User: The target is a DUF262 domain-containing protein from Gammaproteobacteria.

Target sequence: MKINTTDPDLRTIFSRIHEGSLDLQPDFQRAEVWQLPKKKLLIDTILRGWQVPPVHVILNEDSYIQEVLDGQQRLSAIRDFMYNKFKINGLMEPIDDDIKELDGLTFDKLPQRIKNRFERYAIRVFEIVEYNQGEPGELFNRLNESLKLTSAEKRNAYVGDLRNQIKSLVDYMSDCGLDKHFLGFSNQR

Starting minibinder: GNEKIFNFILIDGAELEVIQSLNEKGEIQIKATYISDKKVESKFQKKGESLEDFLFNFVLEQHQ

Backbone model:
Amino acid sequence: MKINTTDPDLRTIFSRIHEGSLDLQPDFQRAEVWQLPKKKLLIDTILRGWQVPPVHVILNEDSYIQEVLDGQQRLSAIRDFMYNKFKINGLMEPIDDDIKELDGLTFDKLPQRIKNRFERYAIRVFEIVEYNQGEPGELFNRLNESLKLTSAEKRNAYVGDLRNQIKSLVDYMSDCGLDKHFLGFSNQR
Amino acid sequence: GNEKIFNFILIDGAELEVIQSLNEKGEIQIKATYISDKKVESKFQKKGESLEDFLFNFVLEQHQ
């Protein structure tokens, strides 16, 4: 087993996904793993220029297509944002005045300077080649040994993600004129 | 009309519908509907309950 290390930017990663040379679905997932608030949190992290954990891909020796081993959710969030599937949450703490101005924007509505900066952000990619059966799985386990998710931790993460989603939905509805403080009570408002 | 209707996709893949309307006394009410493959449930927000707490607790109840 050999590991090649590269640091492609998001423009390159998105192009590879779009062209089919990076396959995010060798192991199909449903929406229950990464939730919209967590996707927005990743985009906020990128916009701040903070580090995103490396991703791991396997090079398919027959097709020469990269298949994601670890980081599927992170790469899917980036793909979905660059396809305008969701809006920035610019109100995350600590509040950044420049990111606050981006609140509610999709990728295509970003100022060109911000688009360019986002596209130049690099993520480290470990490419696994020349491997025997079971080697990528064992490497993955060793790399993630410190990141144990129990059933309780997974449940707690879901509850937190749900709370964050609901907060964002309430803020959206309030911006559209819903009276979140008025409830079948009071005669004035 | 006098209704405000919002539809969302929740992180579990279910639909959440939120409707602000007037009840028969002319008071503003908020109704949430949770729509999944397994069930459709609705609930009205209670007096004094924040919208955020109402929706969070209502959706969480669907997982118990």

Model: Every structure and outcome here is a computed prediction, with no measurements behind it.

User: Is predicted binding lower or higher after changing the binder's Glu49 to Trp, Asp53 to Tyr and Phe56 to Tyr? On the target, Glu49 grazes Leu183, Asp53 pairs with Arg163, and helix residue Phe56 contacts Val159, Leu162 and Arg163.

Model: Predicted binding is lower, with no reliable bound arrangement. Losing a salt bridge and adding bulk could both contribute. The starting binder remains the working design.

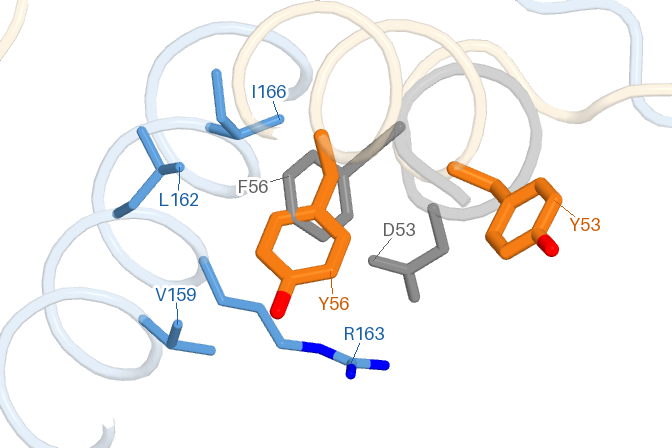
Phe56 to Tyr and Asp53 to Tyr near target Val159, Leu162 and Arg163, with old side chains gray, new ones orange and target residues blue. Here and below, any dashes link polar atoms that lie close in one sampled model; a bond that most other predictions lack is treated as absent in the text.

User: Would Gly48 to Pro, Leu51 to Gly and His63 to Gln strengthen the modelled grip? Gly48 has no lasting contact, Leu51 meets target Val170, and His63 hydrogen-bonds to target Tyr158.

Model: No, the predicted grip is much weaker, and the binder's placement is uncertain. Glycine removes a hydrophobic side chain and may loosen the helix, though the substitutions are not separated.

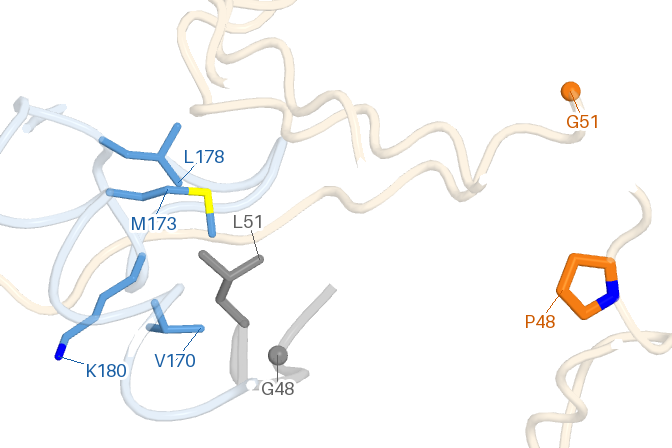
Leu51 to Gly and Gly48 to Pro, overlaid on the earlier pose, near target Val170 and Met173.

User: Do Ile11 to Lys, Ile30 to Val and Gln45 to Leu improve or worsen predicted binding? Loop residue Ile11 contacts target Tyr158, Asp161, Leu162 and Gln165. Strand residue Ile30 meets target Leu178 and Leu183, and Gln45 brushes the latter.

Model: They worsen it in the prediction, and no dependable complex emerges. A charge at position 11 and a smaller side chain at 30 may both disturb nonpolar packing.

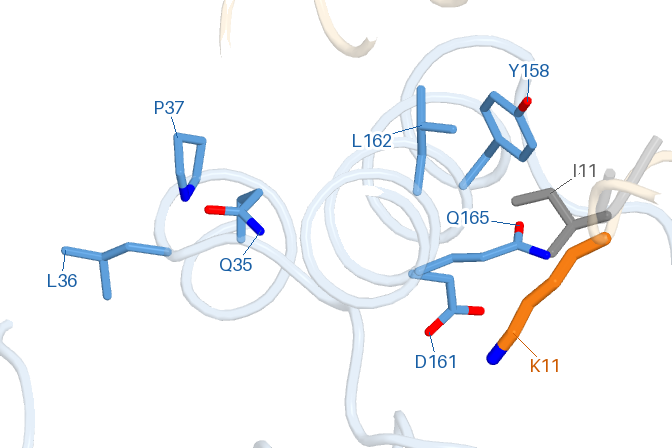
Ile11 to Lys near target Tyr158, Asp161, Leu162 and Gln165.

User: Is predicted binding lower or higher with Ile9 to Met, Ile11 to Leu and Phe56 to Ile? Ile9, in the first strand, hydrogen-bonds through its backbone to target Gln165; the other two sit as before.

Model: Predicted binding is much higher, and this becomes the working design. The binder shifts. Met9 reaches target Trp34, Leu41, Leu42 and Pro53, Leu11 meets target Gln51, Asp161 and Gln165, and both keep backbone bonds to Gln165. Ile56 rests against target Arg163 and Ile166.

Binder Asn7 gains a backbone bond with target Glu93, while both salt bridges to target Arg163 disappear. Flexible methionine filling a hydrophobic pocket is a plausible reason, but credit belongs to the set.

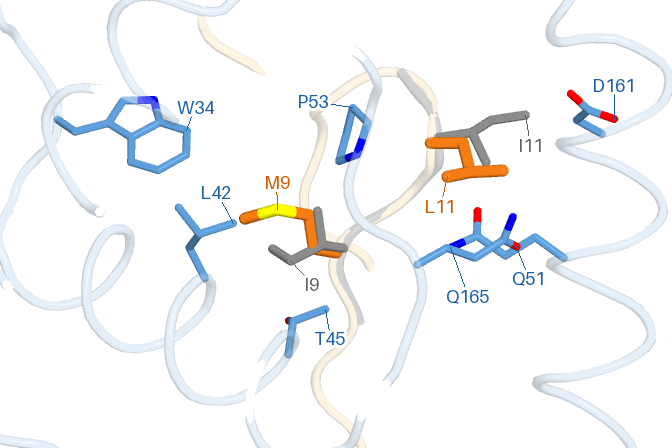
Ile11 to Leu and Ile9 to Met, with the old binder overlaid on the new pose, near target Trp34, Leu42, Pro53 and Gln165.

User: Would Gln45 to Leu, Ser50 to Arg and Val59 to Leu strengthen the modelled grip? Gln45 now touches target Phe182, Ser50 has no regular partner, and helix residue Val59 meets target Leu162 and Ile166.

Model: No, it is predicted to weaken greatly. Both leucines keep the old partners, Arg50 reaches target Gly184, and binder Leu51 leaves target Lys180 but gains a backbone bond to Phe182. These contacts do not explain the drop.

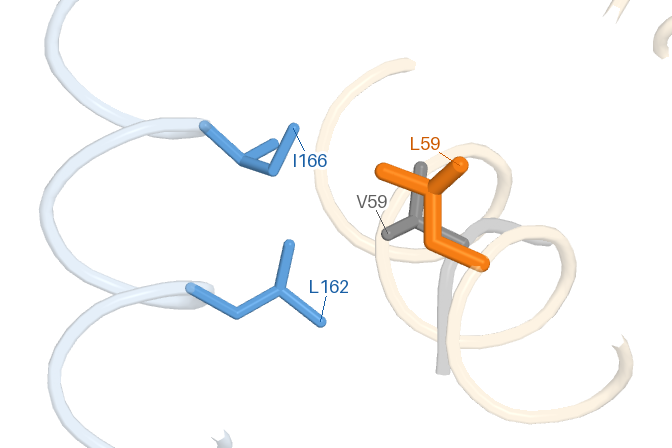
Val59 to Leu beside target Leu162 and Ile166.

User: Do Ile5 to Glu, Leu11 to Ile and Ser50 to Lys improve or worsen predicted binding? Strand residue Ile5 lies against target Glu93, Leu11 is by target Gln165, and Ser50 is still free.

Model: They worsen it sharply in the model. Glu5 hardly reaches target Glu93, and binder Asn7 loses its bond there. Ile11 trades target Gln51 for Leu162, and Lys50 skims target Lys180 and His181. Repulsion between the glutamates may contribute.

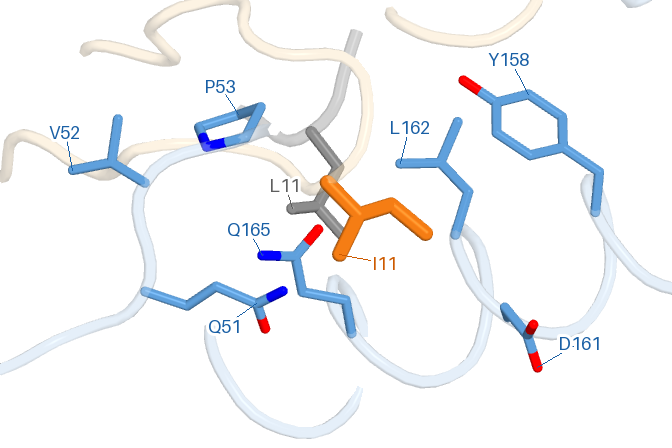
Leu11 to Ile near target Gln51, Asp161, Leu162 and Gln165.

User: Is predicted binding lower or higher after Glu27 to Asn, Asp37 to Leu and Lys47 to Tyr? On the target, Glu27 grazes Gly184 and Ser186, Asp37 forms a salt bridge with Lys38, and Lys47 touches Leu183.

Model: Lower, by prediction. Asn27 has no stable partner, Leu37 meets target Val33, and Tyr47 spreads over target Leu183, Gly184 and Phe185. The added packing may not repay losing the salt bridge and binder Asn7's bond to target Glu93.

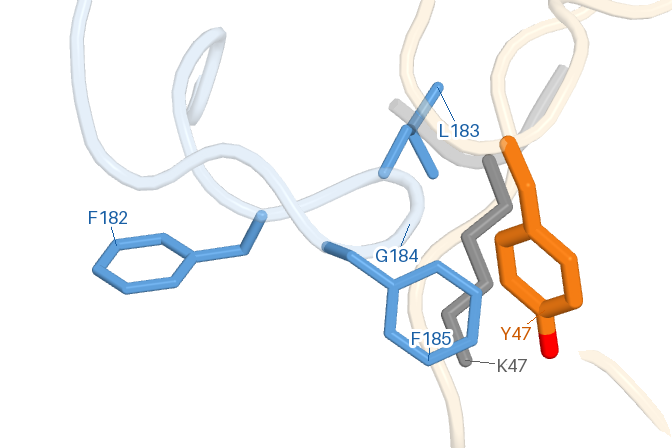
Lys47 to Tyr beside target Leu183, Gly184 and Phe185.

User: Would Phe6 to Asp alone strengthen the modelled grip? This first-strand ring sits among target Pro94, Tyr172, Met173, Cys176 and Leu178.

Model: No, the predicted grip is far weaker, with no trustworthy placement. A short, charged side chain probably cannot fill this hydrophobic site and is costly to bury.

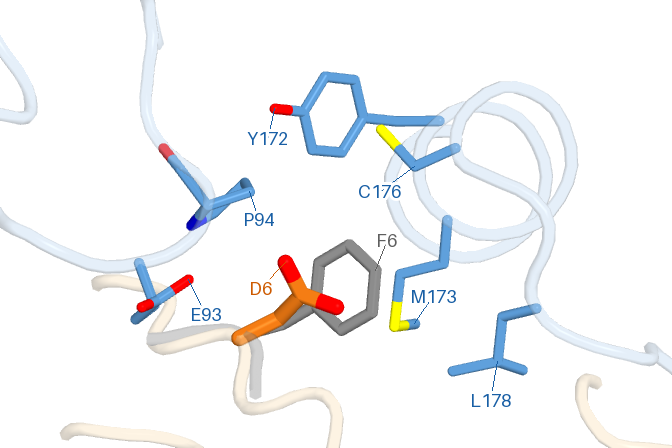
Phe6 to Asp, overlaid on the earlier pose, among target Pro94, Tyr172, Met173 and Leu178.

User: Does Leu11 to Ile by itself improve or worsen predicted binding? Leu11 contacts target Gln51, Asp161 and Gln165.

Model: It worsens predicted binding. Ile11 keeps those partners and adds target Pro53 and Leu162, but binder Met9 loses Pro53. Branching closer to the backbone may crowd that neighbor.

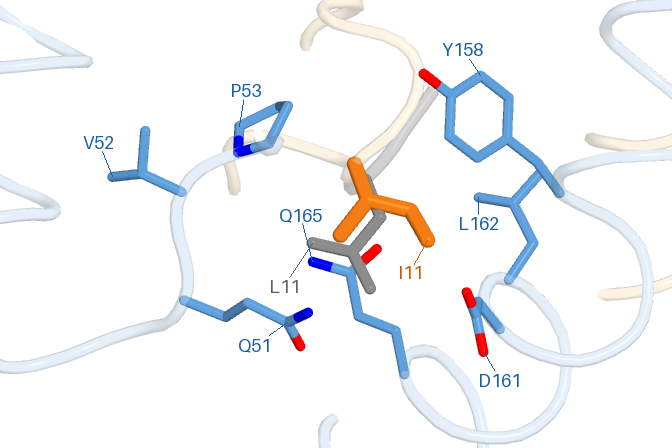
Leu11 to Ile near target Gln51, Pro53, Leu162 and Gln165.

User: Is predicted binding lower or higher if that same Leu11, beside target Asp161, changes to Lys?

Model: It is predicted to be far lower, and the complex is uncertain. Despite the nearby acid, this position seems to need a nonpolar side chain.

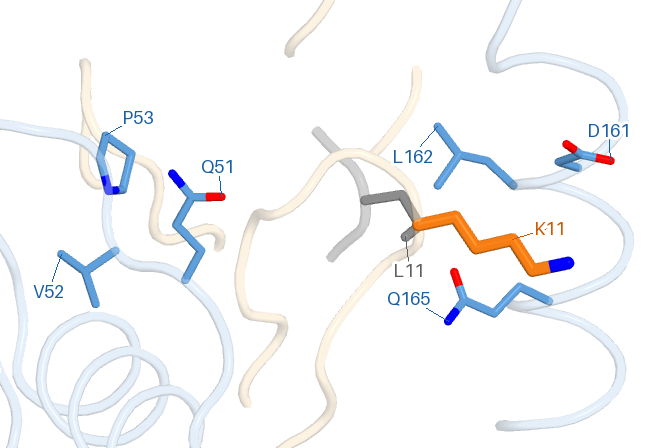
Leu11 to Lys near target Gln51, Asp161 and Gln165.

User: Would Phe8 to Met, Leu51 to Ile and Leu55 to Met strengthen the modelled grip? On the target, strand residue Phe8 contacts Trp50, Leu169, Tyr172 and Met173, Leu51 meets Val170 and Lys180, and Leu55 skims Ile166, Val170 and Met173.

Model: No, a much weaker grip is expected, with no clear docking position. All three stay hydrophobic, so shape may matter, perhaps including Phe8's flat ring.

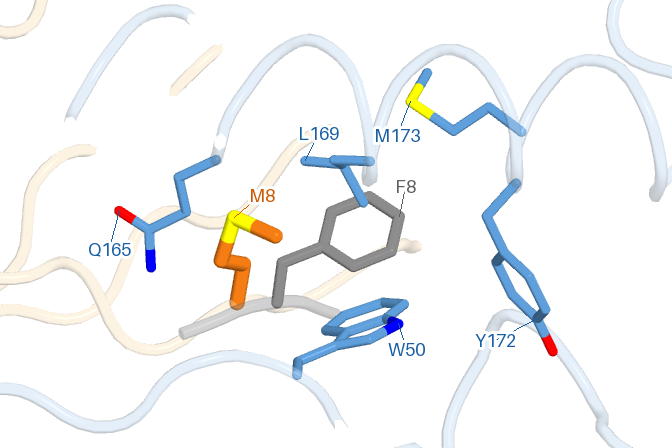
Phe8 to Met near target Trp50, Leu169, Tyr172 and Met173.

User: Do Asn2 to Glu, Met9 to Pro and Leu11 to Ile improve or worsen predicted binding? Asn2 has no consistent contact, Met9 occupies the target's Trp34 pocket, and both Met9 and Leu11 bond to target Gln165.

Model: They worsen it greatly in the prediction, leaving the placement unresolved. Proline lacks methionine's reach and a backbone NH, which may add to the cost of Ile11.

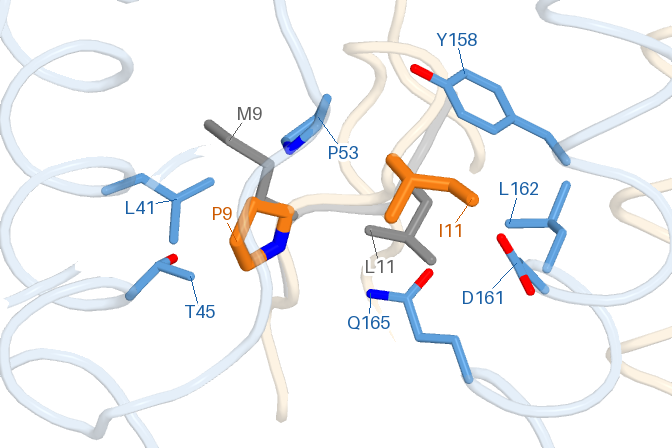
Leu11 to Ile and Met9 to Pro, overlaid on the earlier pose, near target Leu41, Pro53 and Gln165.

User: Is predicted binding lower or higher after His63 to Asn? At the helix end, His63 now only brushes target Leu162.

Model: Predicted binding is higher, making this the working design. Asn63 lightly touches target Arg155 and Leu162. A smaller polar residue may suit this edge, though such faint contacts explain little.

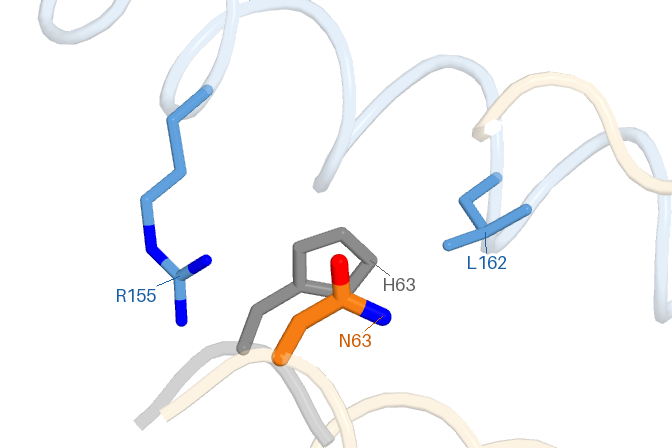
His63 to Asn near target Arg155 and Leu162.

User: Would Ala14 to Asp strengthen the modelled grip? Ala14, in the second strand, has no lasting target contact.

Model: No, predicted binding stays roughly where it was, so the mutant is not kept. Asp14 forms salt bridges with target Lys38 and Arg155 and a hydrogen bond to target Ser151. The cost of shedding water may cancel these gains.

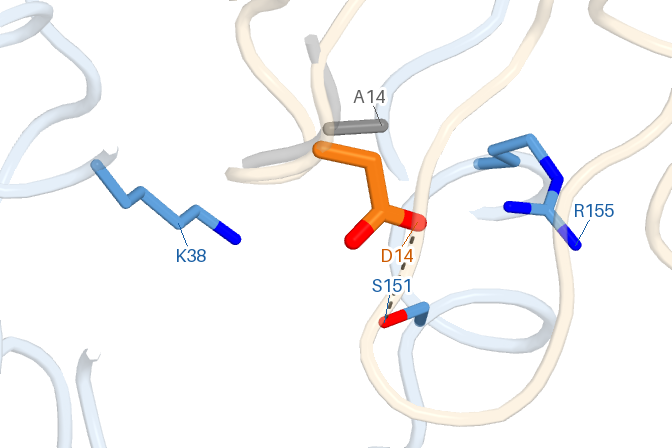
Ala14 to Asp near target Lys38, Ser151 and Arg155.

User: Do Ala14 to Asp, Glu17 to Lys and Ser50 to Lys together improve or worsen predicted binding? Only Ser50 touches the target, faintly, at Lys180 and His181.

Model: They improve predicted binding, and this becomes the working design. Asp14 just grazes target Lys38, and neither lysine has a steady partner, so the contacts leave the gain unexplained.

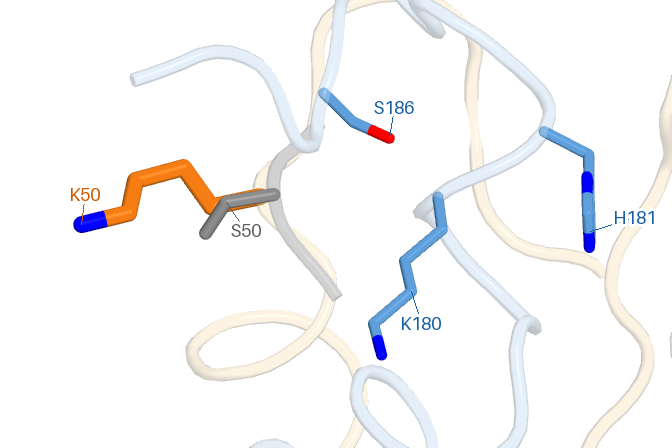
Ser50 to Lys near target Lys180 and His181.

User: Is predicted binding lower or higher after Ile5 to Val, Phe6 to Trp and Leu55 to His? Ile5 meets target Glu93, Phe6 occupies the target's Tyr172 site, and Leu55 skims target Ile166, Val170 and Met173.

Model: Far lower in the prediction, with no convincing complex. Tryptophan may overfill the site, and histidine brings polarity to a greasy surface, but neither is tested alone.

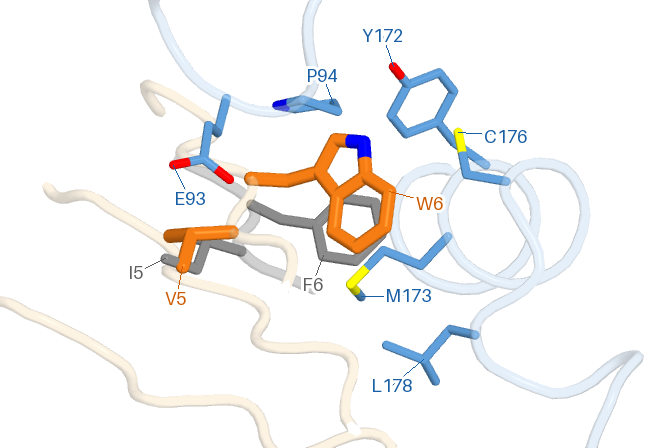
Phe6 to Trp and Ile5 to Val, overlaid on the earlier pose, near target Glu93, Pro94 and Tyr172.

User: Which design comes out best?

Model: The working design, with Met9, Leu11, Asp14, Lys17, Lys50, Ile56 and Asn63. It is predicted to bind far better than the start, with a confidently modelled interface.

Final sequence: GNEKIFNFMLLDGDELKVIQSLNEKGEIQIKATYISDKKVESKFQKKGEKLEDFLINFVLEQNQ

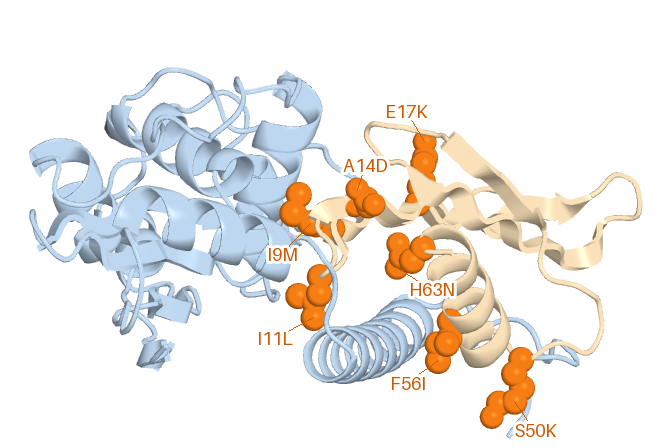
The final complex, with the target pale blue, the binder pale orange and side chains that differ from the start as orange spheres.

User: What does this target want from a binder?

Model: The predictions favor a hydrophobic first strand and adjoining loop: Phe6 and Phe8 around target Tyr172 and Met173, long, flexible Met9 toward target Trp34 and Leu42, and Leu rather than Ile at 11. Backbone bonds tie binder Asn7 to target Glu93, and Met9 and Leu11 to target Gln165. On the binder's helix, nonpolar Leu51, Ile56 and Val59 cover target Val170, Ile166 and Leu162, and Asn is preferred to His at 63.

The predictions argue against Asp at binder position 6 and Lys at 11 and, less certainly because they come in groups, against Glu5, Trp6, Met8, Pro9 and Gly51. Extra contacts or surface salt bridges alone do not ensure better predicted binding.